# Editing a helical minibinder against a DUF4258 protein

The target was a DUF4258 domain-containing protein from Peptococcaceae, or possibly one domain of it. Its binding site spanned helices, strands and loops, mixing acidic and aromatic side chains.

Target sequence: MCQRQEGCKAPERCRKVRPEFARSNAQALEEYGQTEYEKLRALFATEGFGCLRLSKHALQREYQKAISEAELRTVILEGDPIEYYANKYGTQKITLWGNVHVGYAKYRTLHIILKKRRSEEKWSVVTVYDPQSKAWQWNENYTERICFCREK

Starting binder, 71 residues: GFPPSREAEIALRMLKAAKRIFRRYFAELEAAADRSGASPAERALIRAFRRKFFRFFRRLRRAILRELQAA

Here is the predicted structure of the unmutated complex.
Amino acid sequence: MCQRQEGCKAPERCRKVRPEFARSNAQALEEYGQTEYEKLRALFATEGFGCLRLSKHALQREYQKAISEAELRTVILEGDPIEYYANKYGTQKITLWGNVHVGYAKYRTLHIILKKRRSEEKWSVVTVYDPQSKAWQWNENYTERICFCREK
Amino acid sequence: GFPPSREAEIALRMLKAAKRIFRRYFAELEAAADRSGASPAERALIRAFRRKFFRFFRRLRRAILRELQAA
């Protein structure tokens, strides 16, 4: 039972105590997600942001913090995939993790969520965020999800 | 937060460098397999090795980051 977020509406469906969900997510990341990330990274290393779809307005509306293109570049090139999901329609989602410098010996963690539909050639940036805003979902380094409940 | 300990910071940088080296190694291995007409079984072995390497890599990264947080 997850007790890190007040107002949980479905404690009986808590995935935190169901290791099969954690195993299934780790398997999908290992079997498919790492490979898809390496393809994306290789293309990004050659084409930069031209290989991605993103809107300045969408990024600004979803985040109150200034997250620079340099920080996004660092996470895409030097970070790691930490989650991968695919649905039955062939839509893929991948979450990238990275630590970026914000000052002397200071780091912030960023997550980038990308999505690609089966018919699309480019990954789309869905959101970029600092996982401290959802600290209850992640381990202390924000590399592994420990709560699989829907956010509400 | 605290600045990371020197040992854990060095370990994290070494892990990132190793990751870059192995990315290049797997790319070269796949290119060599293409040139030699590797069988489906040989290609599957390369992919399995790559999966095992990055699984191990993620475990090491988690351990190093835990040490950074404890420092």

Every structure and binding outcome here was a prediction, with no experiment behind it.

The binder faced the target with two helices, the first carrying positions 5 to 23 and the second 50 to 69. Each mutant was compared with the parent sequence, the best design so far. Edited residues belonged to the binder, and the partners they touched to the target.

## Arginine 20 to methionine, arginine 23 to leucine, phenylalanine 54 to methionine, arginine 61 to lysine

The three arginines formed salt bridges with the target's Glu78, Glu38 and Asp80, respectively, and Phe54 lay against Gln34. This mutant was predicted to perform worse than the parent sequence. It had no reliable pose, perhaps because two charge pairs went at once.

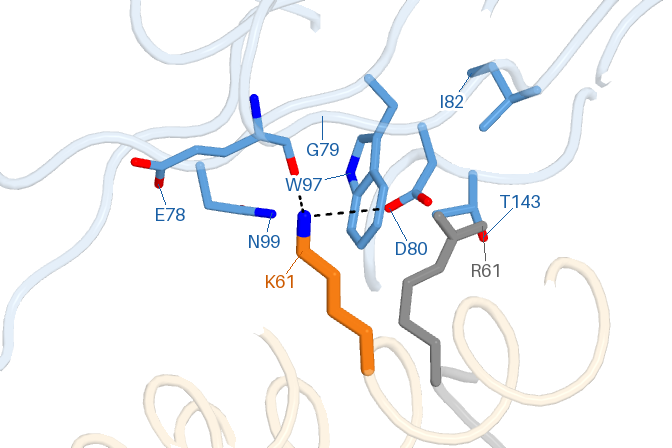
Arginine 61 to lysine near the target's Asp80 and Trp97, with the old side chain gray, the new orange and target residues blue. In every panel, a dashed line is a polar contact in that particular model; a bond that most other predictions lack is treated as absent in the text.

## Phenylalanine 2 to leucine, arginines 50 and 51 to alanine, phenylalanine 54 to isoleucine

Phe2, in a loop, had no steady partner. Arg50 grazed the target's Thr35, Arg51 rested on Glu30 and Glu31, and Phe54 on Gln34. With these edits, predicted binding went down. The placement was uncertain, so contacts could not explain why.

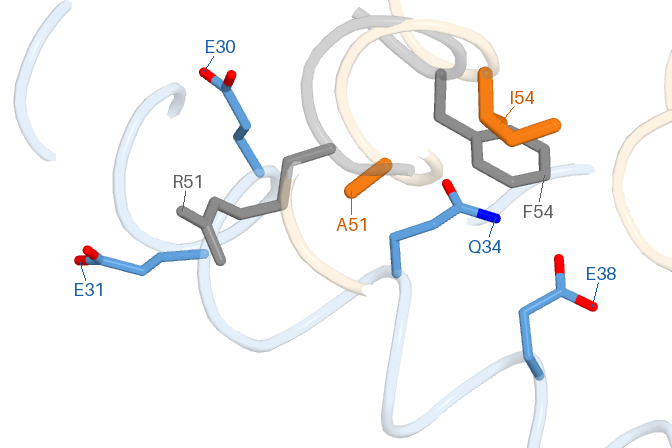
Arginine 51 to alanine and phenylalanine 54 to isoleucine, overlaid on the parent's pose near the target's Glu30 and Gln34.

## Arginines 51 and 61 to lysine, phenylalanine 54 to leucine, leucine 65 to lysine

Arg51 and Phe54 touched the target's Glu30–Gln34 stretch, Arg61 paired with Asp80, and Leu65 covered Trp97 and Asn141. The mutant was a far weaker predicted hit, without a dependable pose. A charge at 65 may have suited that aromatic surface poorly.

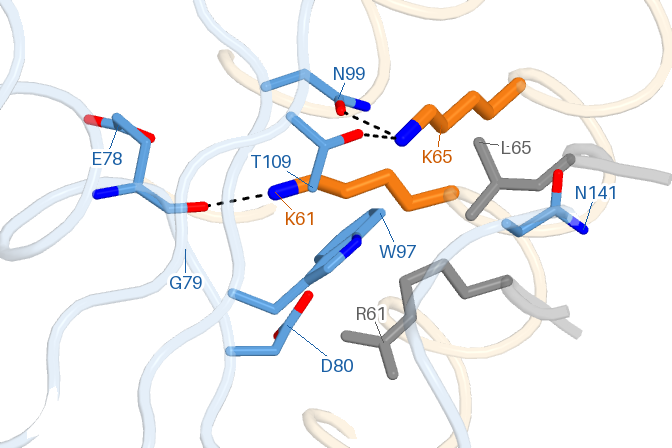
Arginine 61 and leucine 65 to lysine, near the target's Asp80 and Trp97.

## Arginine 23 to glutamate, leucine 65 to phenylalanine, glutamine 69 to tyrosine

Arg23 sat against the target's Glu38 and Arg41, Leu65 against Trp97, and Gln69 against Glu140. The computed result was a loss relative to the parent sequence. No clear pose emerged; repulsion between the new glutamate and Glu38 was one possibility.

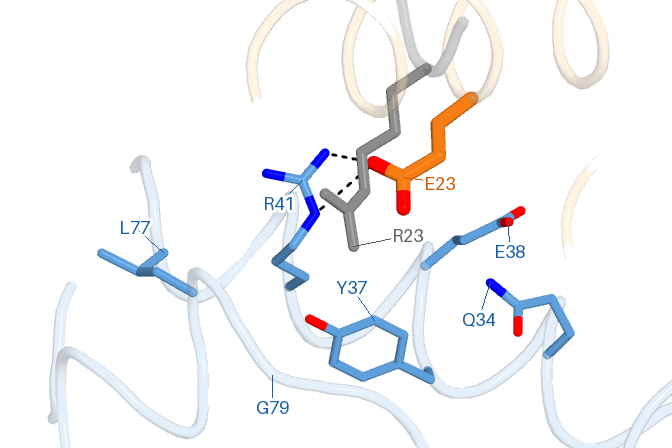
Arginine 23 to glutamate, near the target's Glu38 and Arg41.

## Arginine 23 to lysine, arginine 66 to glutamine

These arginines paired with the target's Glu38 and Glu140. The mutant performed far worse in prediction and could not be placed reliably. Keeping a positive charge at 23 was not enough, though either edit could have been responsible.

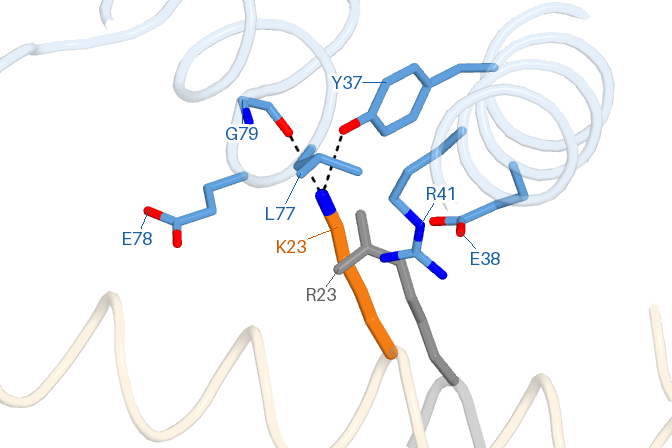
Arginine 23 to lysine, near the target's Glu38 and Arg41.

## Phenylalanine 54 to leucine, arginine 62 to valine, leucine 65 to histidine

Phe54 touched the target's Gln34, Arg62 paired with Glu144, and Leu65 lay on Trp97 and Asn141. With these edits, predicted binding rose sharply, and the mutant became the parent sequence.

Leu54 kept Gln34, Val62 took over Trp97 and Asn141, and His65 hydrogen-bonded to Asn99 while leaning on Tyr107. The binder's Leu12 also reached Tyr107, although its Arg20 lost Glu78. A compact nonpolar group on the tryptophan, beside a polar ring, probably fitted better, but no edit was isolated.

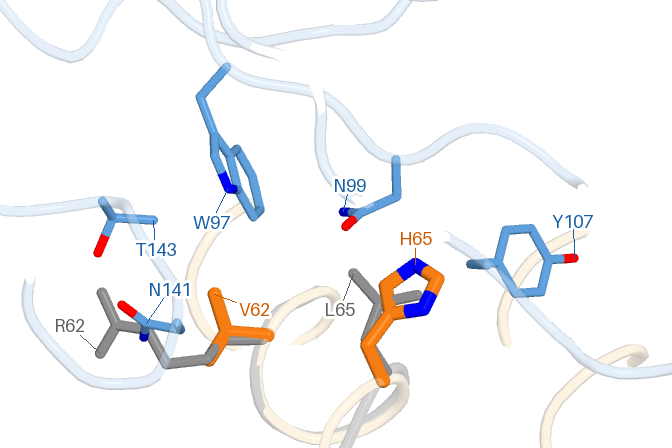
Leucine 65 to histidine and arginine 62 to valine near the target's Trp97, Asn99 and Tyr107, with the old binder overlaid on the new pose.

## Lysine 19 to glutamine, arginine 50 to methionine, leucine 54 to arginine

Lys19 paired with the target's Asp80 and hydrogen-bonded to the backbone of Glu78 and Gly79. Arg50 brushed Thr35 and Glu38, and Leu54 touched Gln34. This was a much weaker predicted hit. Arg54 gained a hydrogen bond to Gln34, but Gln19 and Met50 held nothing steadily. Losing the charge at 19 plausibly outweighed that gain.

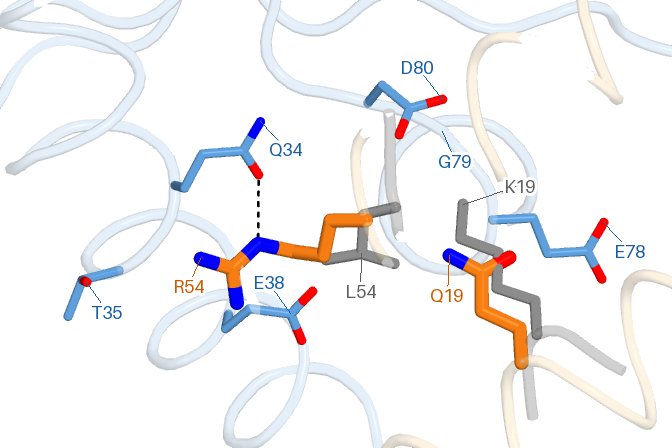
Leucine 54 to arginine and lysine 19 to glutamine, near the target's Gln34 and Asp80.

## Arginine 6 to alanine, lysine 19 to proline, arginine 61 to lysine

Arg6 skimmed the target's Tyr104, while Lys19 and Arg61 both held Asp80 and the Glu78 backbone. The modelled result was a large loss. Ala6 still skimmed Tyr104, and Lys61 kept both polar links but left Trp97. Pro19 lost its partners and may also have distorted the helix.

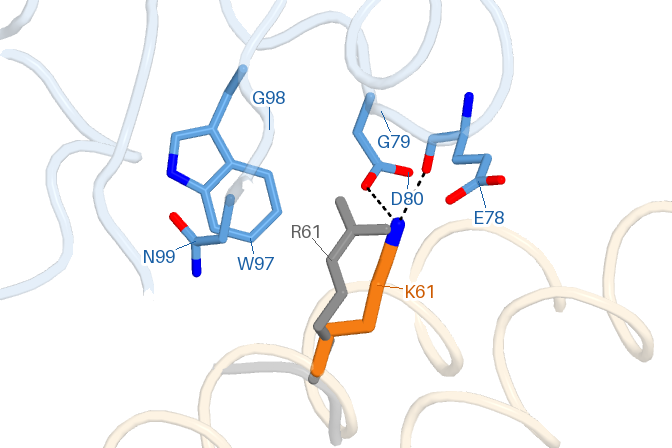
Arginine 61 to lysine, near the target's Glu78, Asp80 and Trp97.

## Serine 5 to lysine, glutamate 9 to proline, lysine 16 to tyrosine

Ser5 hydrogen-bonded to the target's Tyr104, and Glu9 to His101, Tyr107 and the Ala105 backbone. Lys16 paired with Glu78. The mutant was predicted to perform far worse, with no trustworthy pose. Proline could not supply Glu9's hydrogen bonds, a likely contributor.

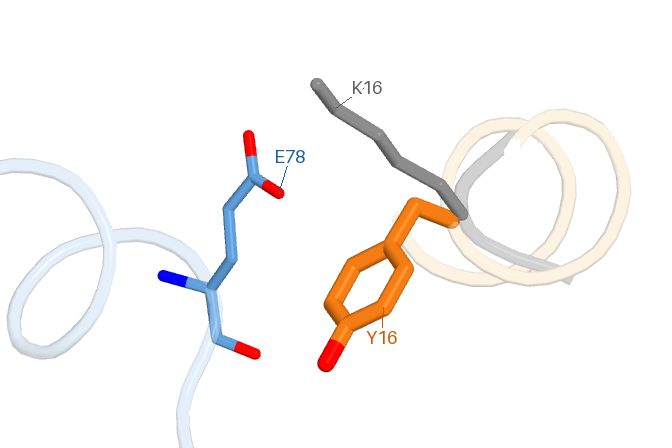
Lysine 16 to tyrosine, overlaid on the parent's pose beside the target's Glu78.

## Glutamate 9 and leucine 12 to arginine, arginine 23 to isoleucine

Glu9 and Leu12 both met the target's Tyr107, and Arg23 paired with Glu38. With these edits, expected binding fell steeply, and the pose was unresolved. Two long cations may have disrupted the fit around Tyr107.

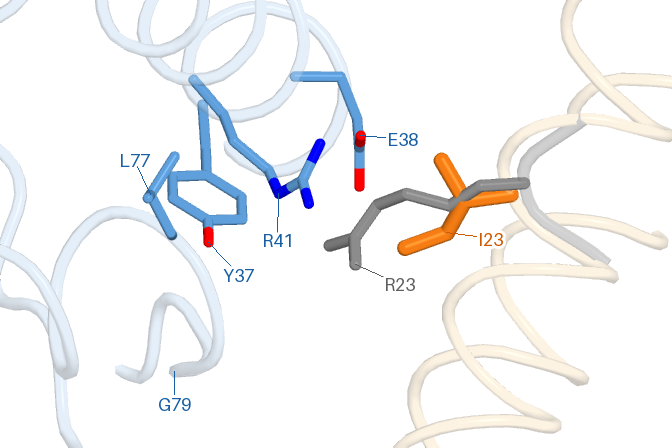
Arginine 23 to isoleucine, overlaid on the parent's pose near the target's Glu38 and Arg41.

## Lysine 16 to tyrosine, arginine 50 to glutamine, histidine 65 to isoleucine

Lys16 paired with the target's Glu78, Arg50 made glancing contacts, and His65 hydrogen-bonded to Asn99. The mutant was a weaker predicted hit. Tyr16 and Ile65 still touched the same partners but lost the salt bridge and hydrogen bond, and the binder's Glu9 left Tyr107. Packing apparently could not replace those polar links.

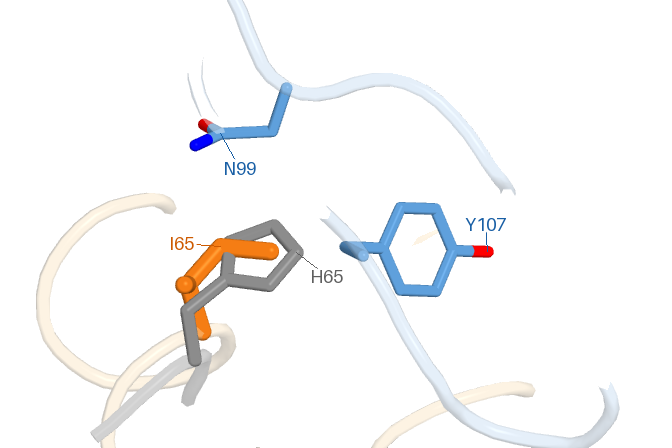
Histidine 65 to isoleucine, beside the target's Asn99 and Tyr107.

## Serine 5 to proline, lysine 19 to leucine, arginine 50 to glycine

Ser5 bonded to the target's Tyr104, Lys19 held Asp80, and Arg50 grazed Thr35 and Glu38. The prediction was a loss relative to the parent sequence. None of the new residues made steady contact, again suggesting that position 19 needed its charge.

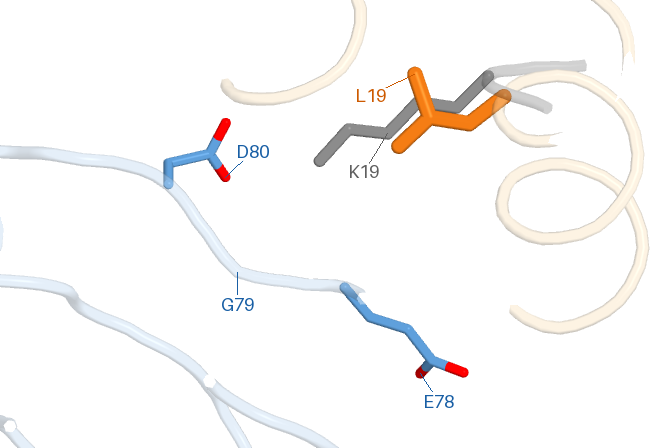
Lysine 19 to leucine, near the target's Glu78, Gly79 and Asp80.

## Lysine 19 to arginine, arginine 58 to phenylalanine

Lys19 paired with the target's Asp80, and Arg58 lay across Asp80 and Trp97. This mutant performed better in prediction and became the parent sequence.

Arg19 preserved the salt bridge, and Phe58 extended its reach to Ile82 and Thr143. The binder's Arg55 traded its Glu30 salt bridge for hydrogen bonds to Gln34 and the Pro81 backbone. An aromatic ring likely suited this largely nonpolar patch, though both edits shared the result.

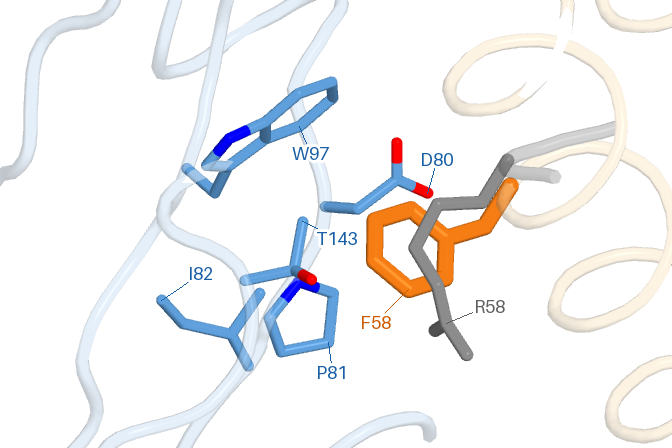
Arginine 58 to phenylalanine, among the target's Asp80, Ile82, Trp97 and Thr143.

## Arginine 51 to leucine, leucine 54 to proline, glutamine 69 to phenylalanine

Arg51 bonded to the target's Glu30 backbone, Leu54 rested on Gln34 and Glu38, and Gln69 brushed Glu140 and Asn141. With these edits, predicted binding dropped sharply. Leu51 and Pro54 touched only Gln34, while Phe69 reached Tyr107. A proline within the helix was the likeliest cause.

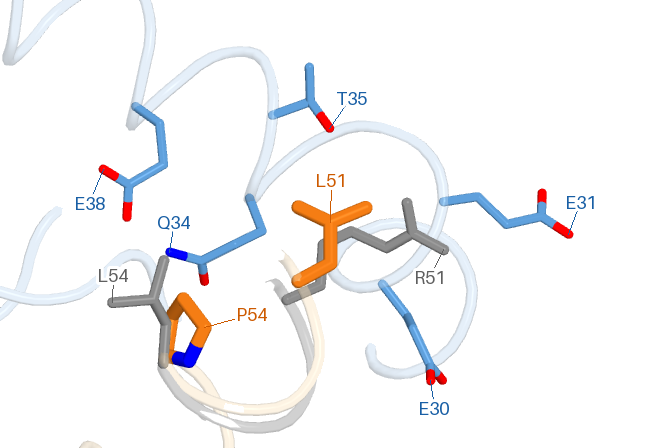
Arginine 51 to leucine and leucine 54 to proline, near the target's Glu30, Gln34 and Glu38.

## Serine 5 to alanine, lysine 16 to arginine, arginine 61 to lysine, glutamine 69 to asparagine

Ser5 and Gln69 hardly touched the target, while Lys16 and Arg61 paired with its Glu78 and Asp80. This was a comparable predicted hit, and the parent sequence stayed. Arg16 touched Glu78 without a salt bridge, and Lys61 kept Asp80. Lysine at 61 therefore seemed tolerable, pointing to its companion edits in the earlier losses.

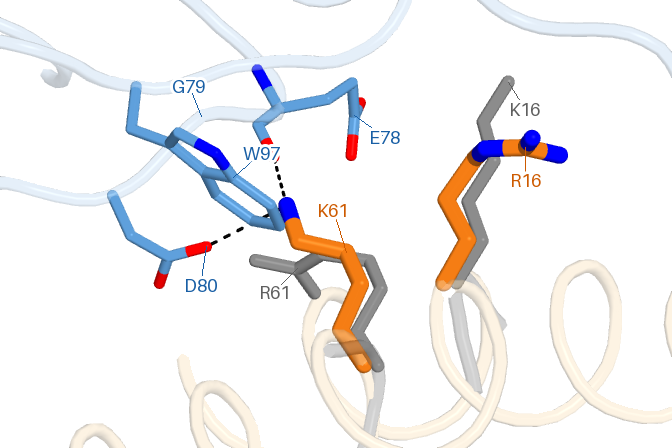
Arginine 61 to lysine and lysine 16 to arginine, near the target's Asp80 and Glu78.

## Glutamate 9 to aspartate, phenylalanine 58 to tyrosine

Glu9 bonded to the target's His101, Ala105 and Tyr107, and Phe58 covered the Ile82–Trp97 patch. The computed result was parity, so neither edit was kept. Asp9 retained its hydrogen bond only to Tyr107, and Tyr58 matched phenylalanine's contacts. An acid and a ring apparently sufficed.

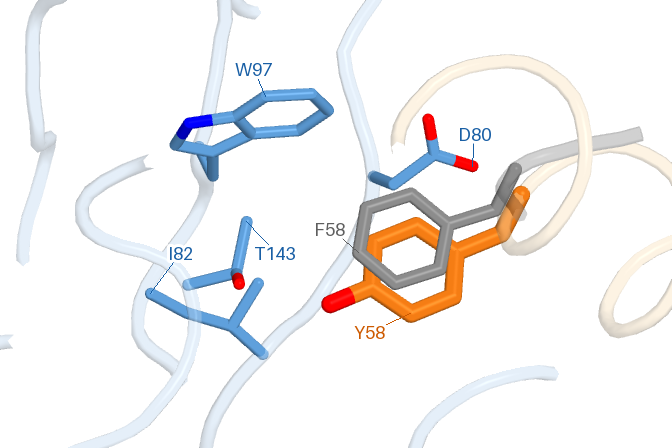
Phenylalanine 58 to tyrosine, beside the target's Ile82 and Trp97.

## Serine 5, arginine 51 and arginine 66 to alanine, glutamine 69 to arginine

Ser5 skimmed the target's Tyr104 and Ala105, Arg51 bonded to the Glu30 backbone, Arg66 paired with Glu140, and Gln69 grazed that loop. The mutant was predicted to perform better, and all four edits were kept.

Arg69 took over the Glu140 salt bridge and hydrogen-bonded to Asn141. Ala51 still touched Gln34, and the binder's Lys52 met Glu30. Moving the charge about one helical turn may have served the loop better, though the alanines could also have contributed.

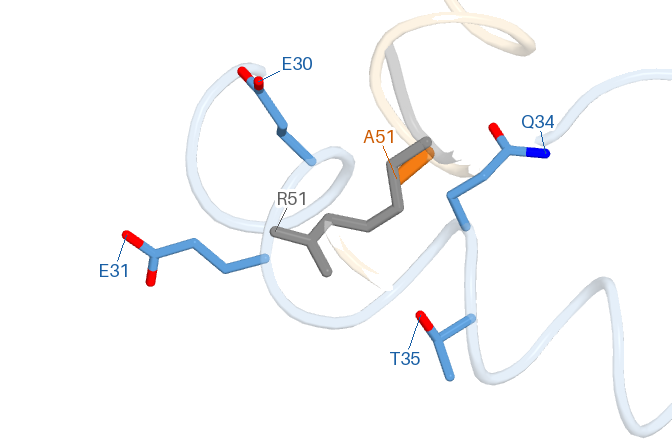
Arginine 51 to alanine, near the target's Glu30 and Gln34.

## What the predictions favored

That last mutant was the best overall, with a confidently modelled interface and far better predicted binding than the start.

Final binder: GFPPAREAEIALRMLKAARRIFRRYFAELEAAADRSGASPAERALIRAFRAKFLRFFFRLRVAIHAELRAA

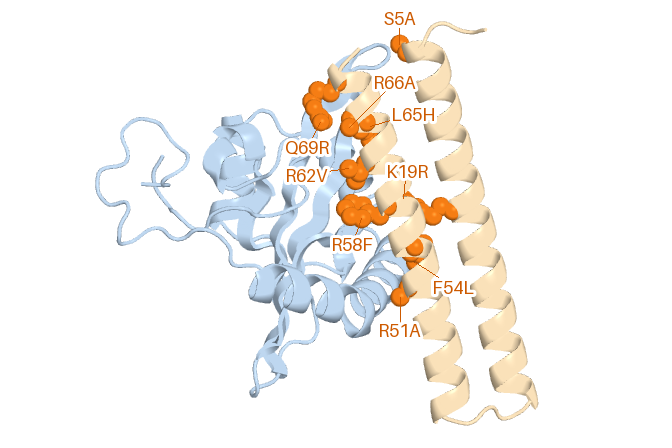
The final complex, with the target pale blue, the binder pale orange and side chains changed from the start as orange spheres.

The predictions favored a nonpolar center: an aromatic ring at binder position 58 and valine at 62 over the target's Trp97, with leucine at 54 against Gln34. Around it, they favored positive side chains at 19 and 61 for Asp80, and arginine at 69 for Glu140. Near the target's Tyr107, they favored an acid at 9, leucine at 12, and histidine at 65 bonding to Asn99.

Arginine at 23, facing Glu38, looked worth keeping, since every mutant replacing it lost a reliable pose. The changes to avoid were neutral residues at 19, loss of the acid at 9, and prolines in the helices. Because edits always came in groups, each preference remained an inference.